The target is a lipocalin-like domain-containing protein from Streptomyces.

Target sequence: MDKASQPTADPLLLAGTWKLLSLTSTEKGETTHPLGEDAHGQIMYTMDGCLSAQIGGSGGYIGYAGRYEFHNDVVVHHTIVGSTPQWENAALSRTVEFRDGLLILRAEPSNGLPAVTVVWKRLGR

Starting nanobody, numbered sequentially along the chain: QVQLQESGGGLVQAGGSLRLSCAASGSDVSSLAMGWYRQAPGKQREFVAISTKDLRVYAGSVKGRFTISRDNAKNTVYLQMNSLEPEDTAVYYCNVVKGYDEYWGQGTQVTVSA

Modelled complex:
Amino acid sequence: MDKASQPTADPLLLAGTWKLLSLTSTEKGETTHPLGEDAHGQIMYTMDGCLSAQIGGSGGYIGYAGRYEFHNDVVVHHTIVGSTPQWENAALSRTVEFRDGLLILRAEPSNGLPAVTVVWKRLGR
Amino acid sequence: QVQLQESGGGLVQAGGSLRLSCAASGSDVSSLAMGWYRQAPGKQREFVAISTKDLRVYAGSVKGRFTISRDNAKNTVYLQMNSLEPEDTAVYYCNVVKGYDEYWGQGTQVTVSA
């Protein structure tokens, strides 16, 4: 078994530090800001397969850390620790789009839950 | 601790189908991703497919031919492999990541003859 975390398709695309630009939710054509329009935060991905995500705002706080796998256009966040129990020991899948220096992560609508879009701007590698 | 047991491998002619199963025990894996990887002789283990609650992702070489599915009540993931080609010959491994630990089964051999 490889000593490094699970191989991803191209960790060079994700690796580095990213600043939050927005976190929005869309349901039936309506866009909302679950953590508030003032949401701010940071996500970091390492070349050896670790991640840390921290997002806060007037509407609350979401934080977690763990490992990731990146396959095709999907990243799976394997969380170890999180700000609430729903963010711990879970596999959080996100579709990935890179556009104009931005990283766009989307959680698909599922089980009556709305779609979520998180937009990140790279700060460094 | 999670234990994984694969089954369903075998010898099949090109164009044929196989269905692999991987049963997990020792812990509830319903909130975790379960995946399939394969390793041909002399090559590195490569990604085949992964299933989470919300998404299923496939390697390009198998998309449209393989289907991953899971039954959380049975703690089991499946890989339906259709239109098999000789290049699909490999040992297929089931995988779960929980916390800092990676769990792998012992593998099941799939051999596709021309």

Every structure here, and every gain, loss or tie in binding, is computed rather than measured.

What verdict would you give the nanobody replacement Val97→Ile for binding the target?

Prediction: Favourable; binding goes up. In CDR3, Val97 rests against target His78. Isoleucine keeps that contact and also reaches target Glu69, so its extra carbon probably fills spare room. This design becomes the parent, the best so far and the basis for further replacements.

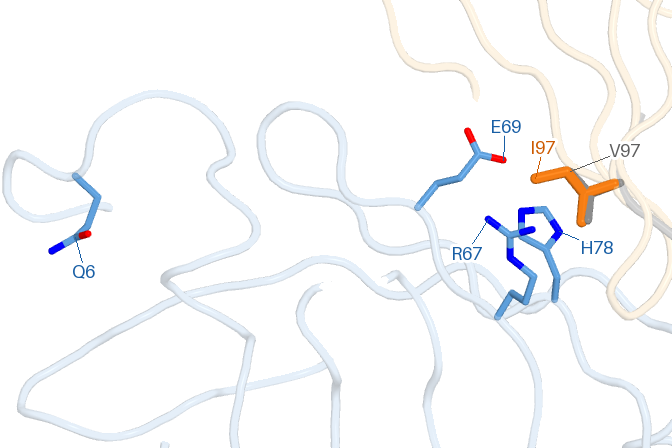
Val97→Ile near target Arg67, Glu69 and His78, with the old side chain gray, the new one orange and the target's residues blue. Here and below, any dashes link polar atoms that lie close in one sampled model; the description keeps to bonds found in a majority of the models.

If we make Tyr58→Asp, Tyr100→Pro and Glu102→Gly, do we lose affinity?

Prediction: Yes, affinity falls. In the parent, the backbone of CDR2's Tyr58 hydrogen-bonds to target Asn72, while CDR3's Tyr100 lies against target Arg67 and Ile80, and Glu102 forms a salt bridge with that arginine. The variant has no reliable modelled position. Losing the ring or the charge could matter, but the effects cannot be separated.

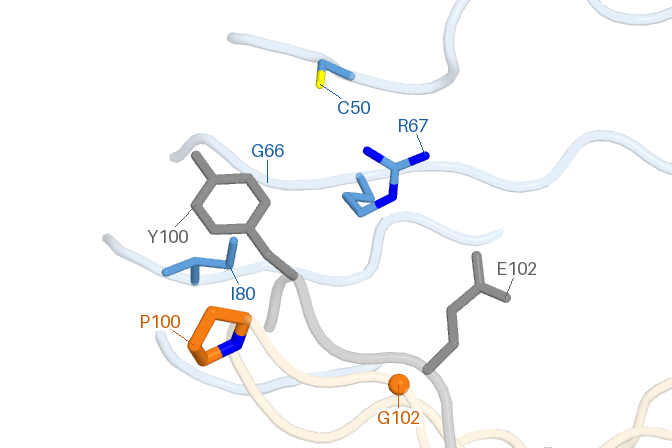
Tyr100→Pro and Glu102→Gly near target Arg67 and Ile80.

Relative to the parent, is the design with Ser31→Val and Lys98→Arg a tighter or a looser binder?

Prediction: Tighter. In CDR1, Val31 gives up serine's hydrogen bond to the backbone of target Asn89 but keeps the main-chain bond to target Ala91. Arg98 settles against that asparagine, whereas lysine had no lasting contact. Either replacement could be responsible, and both pass into the new parent.

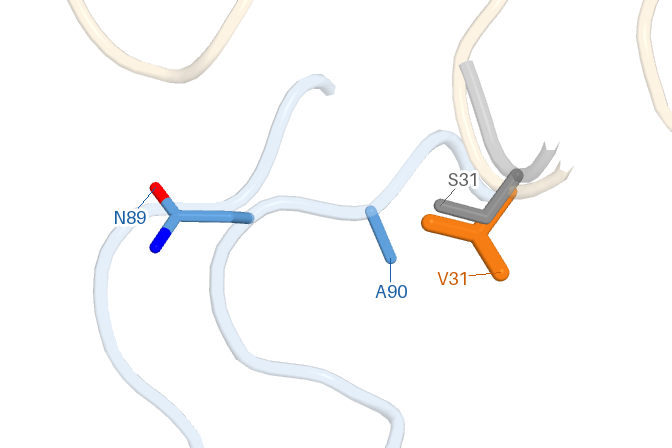
Ser31→Val beside target Asn89 and Ala90.

Does binding get worse or better with Tyr58→Trp, Gly99→Gln and Tyr100→Thr?

Prediction: Much worse, most likely. The parent's Gly99 only grazes target Arg67, His78, Thr79, Ile80 and Asn89, and Tyr100 covers target Gly66, Arg67 and Ile80. Glutamine may crowd this patch while threonine covers less of it, and tryptophan adds bulk near target Asn72. No dependable complex emerges to test these ideas.

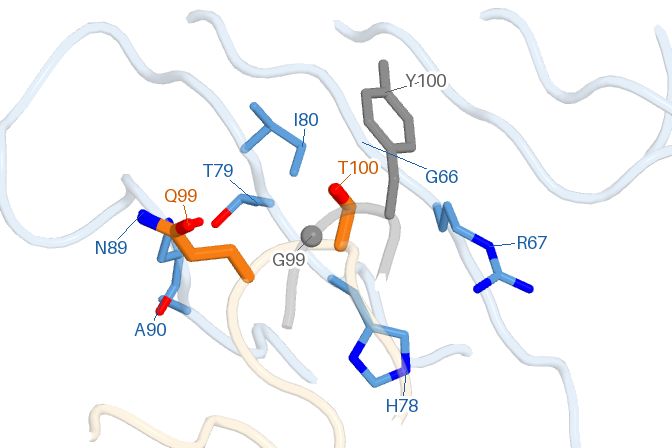
Gly99→Gln and Tyr100→Thr laid onto the parent's pose, near target Arg67, Ile80 and Asn89.

What do Leu55→Gln and Gly99→Leu do to complex formation?

Prediction: It is strongly disfavoured. Leu55 in CDR2 sits against target Val74 and Ser93, a partly nonpolar spot that may suit glutamine less well. Leucine at 99 again adds bulk where glycine had none. The variant's placement is uncertain, and so is each replacement's share of the loss.

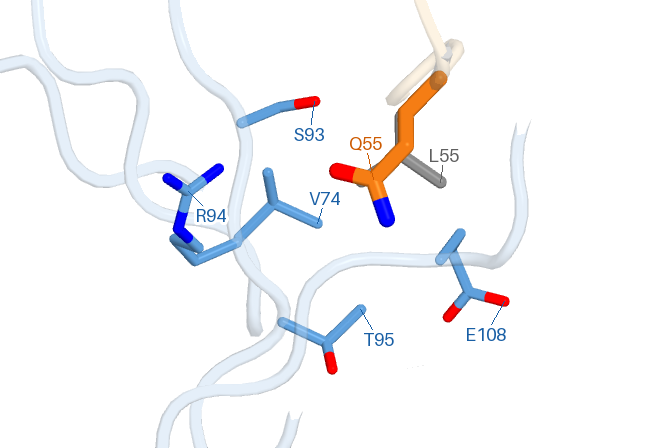
Leu55→Gln laid onto the parent's pose, near target Val74 and Ser93.

Would the design with Leu32→Arg and Asp54→Phe be preferred over the parent?

Prediction: No, the parent binds far better. Its Leu32 in CDR1 touches target Ala90, and its Asp54 in CDR2 hydrogen-bonds to target Ser110. Arginine brings a charge to a small nonpolar contact, and phenylalanine's side chain cannot make that bond. Either might explain why no convincing complex appears.

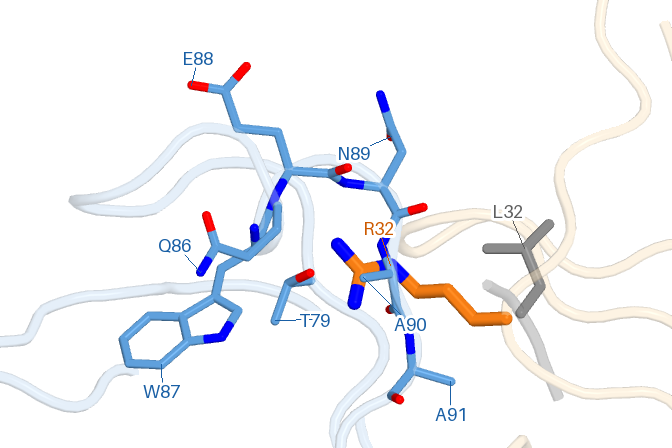
Leu32→Arg laid onto the parent's pose, near target Asn89, Ala90 and Ala91.

How would you judge Thr52→His for binding the target?

Prediction: Neutral; binding is about flat. Thr52 in CDR2 contacts target Val76 and hydrogen-bonds to target Ser93. Histidine keeps that bond, leaves the valine, lies along target Ala91 and Leu92, and bonds to the alanine's backbone.

Elsewhere, nanobody Ile50 meets target Glu69 and His71, and Ile97 gains a backbone bond to target His78. However, Val31 and Asp54 lose their hydrogen bonds and Leu55 leaves target Ser93. The changes appear to cancel, and the parent stays.

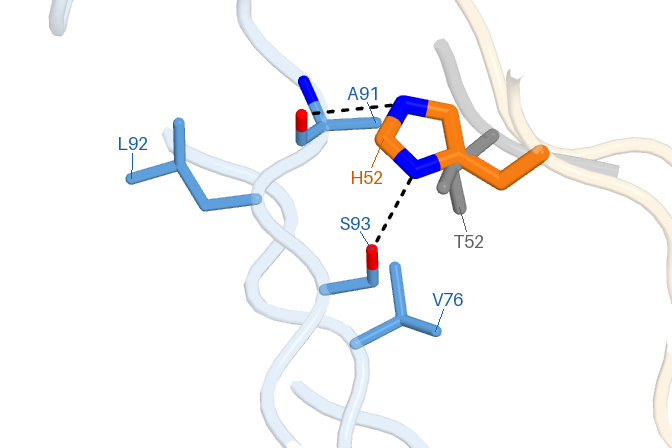
Thr52→His beside target Val76, Ala91, Leu92 and Ser93.

Do Leu32→Asp and Gly99→Arg cost us affinity?

Prediction: Yes, affinity falls sharply. Aspartate puts a charge where leucine meets target Ala90, and arginine needs far more room than glycine near target Ile80 and Asn89. Both are plausible causes, though the complex is too uncertain to show either.

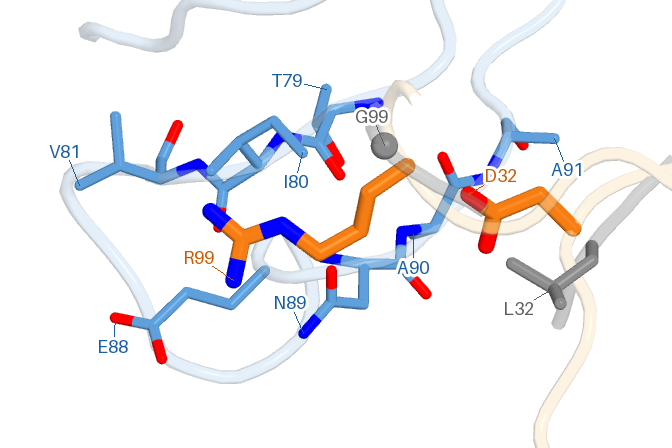
Leu32→Asp and Gly99→Arg laid onto the parent's pose, near target Ile80, Asn89 and Ala90.

Is the design with only Gly99→Leu tighter or looser than the parent?

Prediction: Much looser. This replacement alone is enough to leave the nanobody without a credible placement. Glycine's light contact with target His78, Thr79 and Ile80 probably reflects a tight space, or the loop may need a backbone shape that glycine adopts most easily.

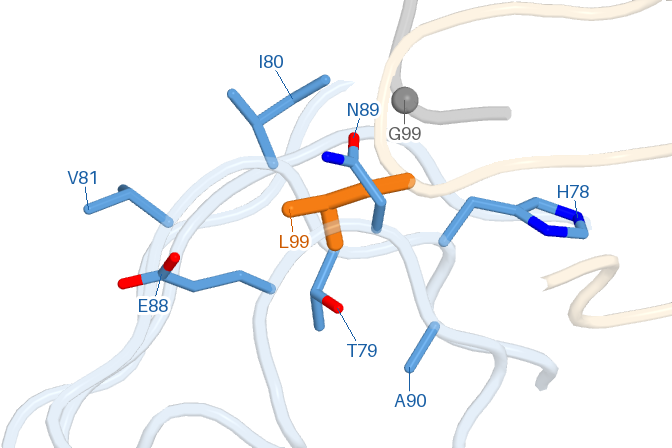
Gly99→Leu laid onto the parent's pose, near target His78, Thr79, Ile80 and Asn89.

Can you tell me whether binding improves or worsens with Ile97→Asp, Arg98→Ile and Tyr100→Phe?

Prediction: It most likely worsens greatly. Aspartate would replace isoleucine's contact with target Glu69 and His78 with a negative charge beside the glutamate. Arg98's contact with target Asn89 is also at risk, and position 100 loses its hydroxyl. Repulsion is a reasonable guess, but no trustworthy structure supports it.

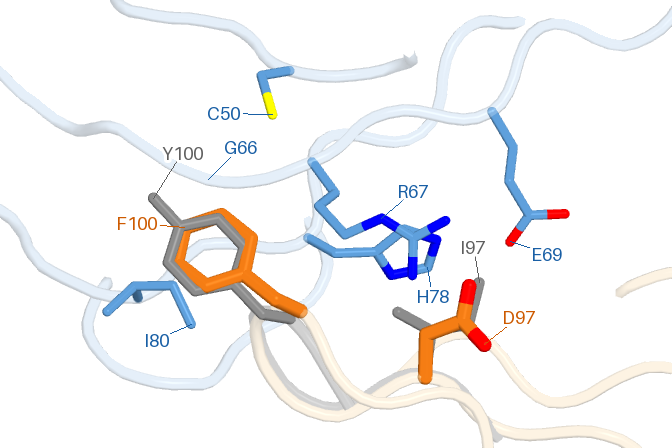
Ile97→Asp and Tyr100→Phe laid onto the parent's pose, near target Arg67, Glu69, His78 and Ile80.

How is complex formation affected by Val31→Thr, Ala33→Leu and Val57→Ser?

Prediction: It is heavily disfavoured, with no clear binding arrangement. Ala33 in CDR1 just brushes target Val76, His78 and Ala91, so leucine may not fit. Serine offers less surface than CDR2's Val57 to target His71, Asn72 and Val74. Threonine could in principle keep the main-chain bond at 31, but its effect is not isolated.

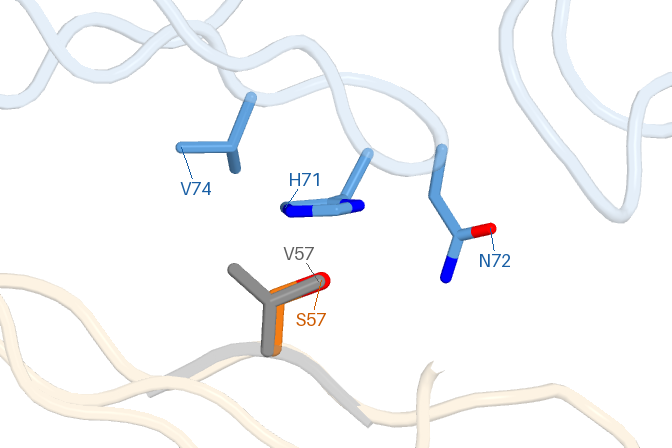
Val57→Ser laid onto the parent's pose, near target His71, Asn72 and Val74.

Would you choose the design with Thr52→Ser, Ile97→Leu and Arg98→Ile over the parent?

Prediction: No, the parent binds much better. Serine lacks a methyl group that may help threonine meet target Val76, leucine branches differently against target Glu69 and His78, and isoleucine drops arginine's polar reach near target Asn89. The resulting model is too doubtful to single out a cause.

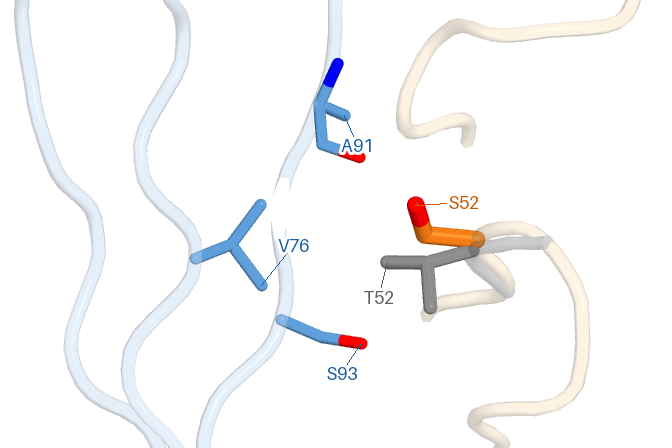
Thr52→Ser laid onto the parent's pose, near target Val76, Ala91 and Ser93.

What is the verdict on Gly99→Ser?

Prediction: Unfavourable; binding goes down. Where glycine only skims the surface, serine presses on target Ile80 and hydrogen-bonds to target Asn89, while nanobody Val57 loses touch with target Asn72. Even a small side chain may shift the nanobody or strain the loop by more than a new bond repays.

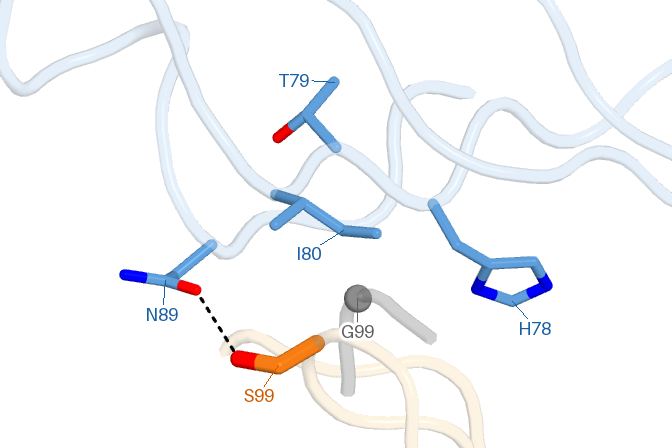
Gly99→Ser among target His78, Thr79, Ile80 and Asn89.

If we make Arg98→Lys and Glu102→Asp, do we lose affinity?

Prediction: No, affinity is roughly kept. Lysine lets go of target Asn89, and the shorter aspartate no longer lies against target Arg67 but retains the salt bridge. This suggests that the charge pair matters more than either lost contact. The parent is unchanged.

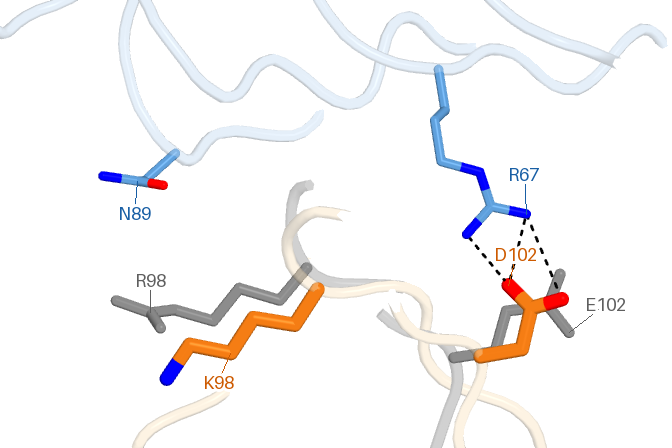
Arg98→Lys and Glu102→Asp near target Asn89 and Arg67.

Do Leu32→Phe and Tyr100→Met give a tighter or a looser binder?

Prediction: Looser. Phe32 meets target Asn89 instead of Ala90. Met100 keeps tyrosine's contacts with target Arg67 and Ile80 but misses Gly66, and nanobody Thr52 sits less snugly against target Ser93. Both new side chains are hydrophobic, so shape may be the problem, at either position.

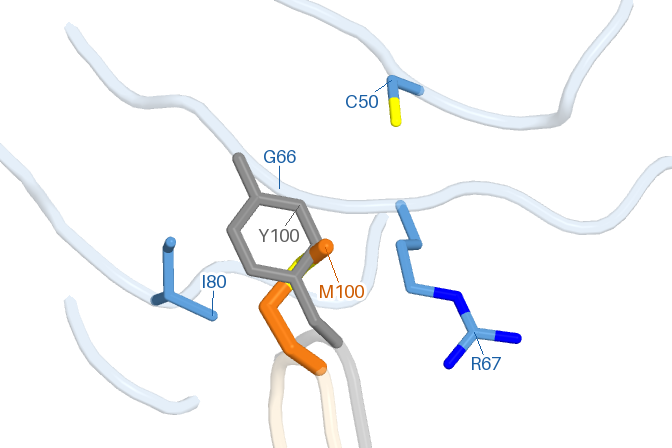
Tyr100→Met near target Gly66, Arg67 and Ile80.

Does binding get worse or better with Thr52→His, Tyr58→Phe and Asp101→Asn?

Prediction: Much better, most likely. His52 again hydrogen-bonds to target Ser93 and the backbone of target Ala91. Phe58 keeps the backbone bond to target Asn72, and Asn101 in CDR3 grazes target Arg67, whereas aspartate had no stable contact. Nanobody Ile50 gains contact with target His71 and Ile97 a backbone bond to target His78, while Val31, Asp54 and framework Tyr37 lose hydrogen bonds.

His52 alone is neutral, so the gain seems to need at least one of the other replacements, though the contacts do not explain how. All three enter the new parent.

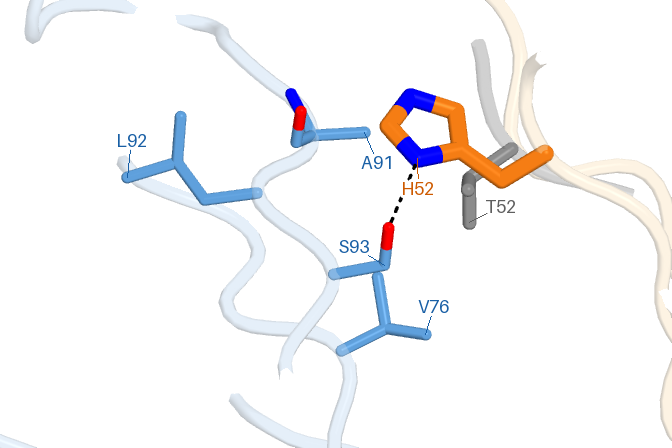
Thr52→His near target Val76, Ala91, Leu92 and Ser93.

What outcome do His52→Phe and Leu55→Tyr have for complex formation?

Prediction: It is strongly disfavoured. Phenylalanine has a ring but cannot make histidine's hydrogen bonds to target Ala91 and Ser93, and tyrosine may be too bulky where leucine meets target Val74. With no settled binding position, both remain suspects.

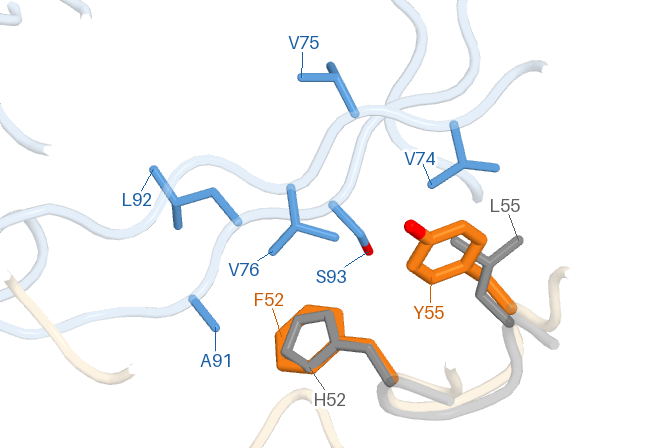
His52→Phe and Leu55→Tyr laid onto the parent's pose, near target Val74, Ala91 and Ser93.

Would the design with Ile97→Leu, Gly99→Ser and Glu102→Met be preferred over the parent?

Prediction: No, the parent binds far better. Leucine reshapes the contact with target His78, serine repeats a replacement that is unfavourable alone, and methionine cannot form the salt bridge with target Arg67. The complex cannot be modelled reliably, and the losses may compound.

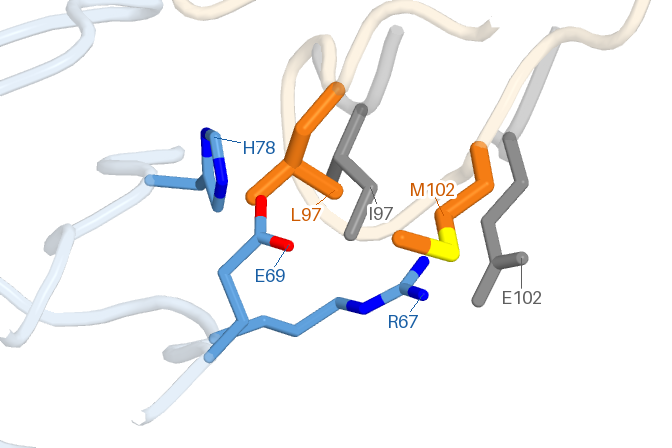
Ile97→Leu and Glu102→Met laid onto the parent's pose, near target Arg67, Glu69 and His78.

Which design comes out best overall?

The one carrying Ser31→Val, Thr52→His, Tyr58→Phe, Val97→Ile, Lys98→Arg and Asp101→Asn is predicted to bind far better than the starting nanobody, with moderate confidence in its interface.

Final sequence: QVQLQESGGGLVQAGGSLRLSCAASGSDVSVLAMGWYRQAPGKQREFVAISHKDLRVFAGSVKGRFTISRDNAKNTVYLQMNSLEPEDTAVYYCNVIRGYNEYWGQGTQVTVSA

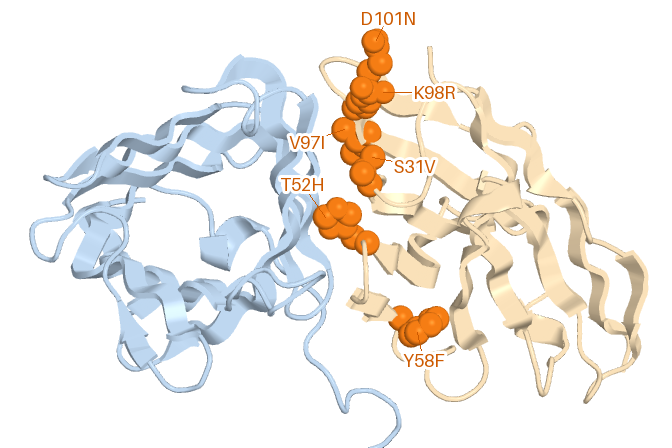
The whole final complex, with the target pale blue, the nanobody pale orange and side chains that differ from the start as orange spheres.

What does this target want from a binder?

The predictions favour covering its strands with CDR2 and CDR3. In CDR3, that means isoleucine at 97 against target His78, glycine at 99, tyrosine at 100 over target Ile80, and an acid at 102 paired with target Arg67. In CDR2, they favour a hydrogen-bonding side chain at 52 facing target Ser93, best as histidine alongside Phe58 and Asn101. Nonpolar Ile50, Leu55 and Val57, with framework Phe47, cover the patch around target His71 and Val74, and the backbone at 58 bonds to target Asn72.

The clearest thing to avoid is a side chain at 99. The predictions also weigh against charge at 32 or 97, bulk at 33, phenylalanine at 52 and removing the acid at 102, although these appear only in combination with other replacements.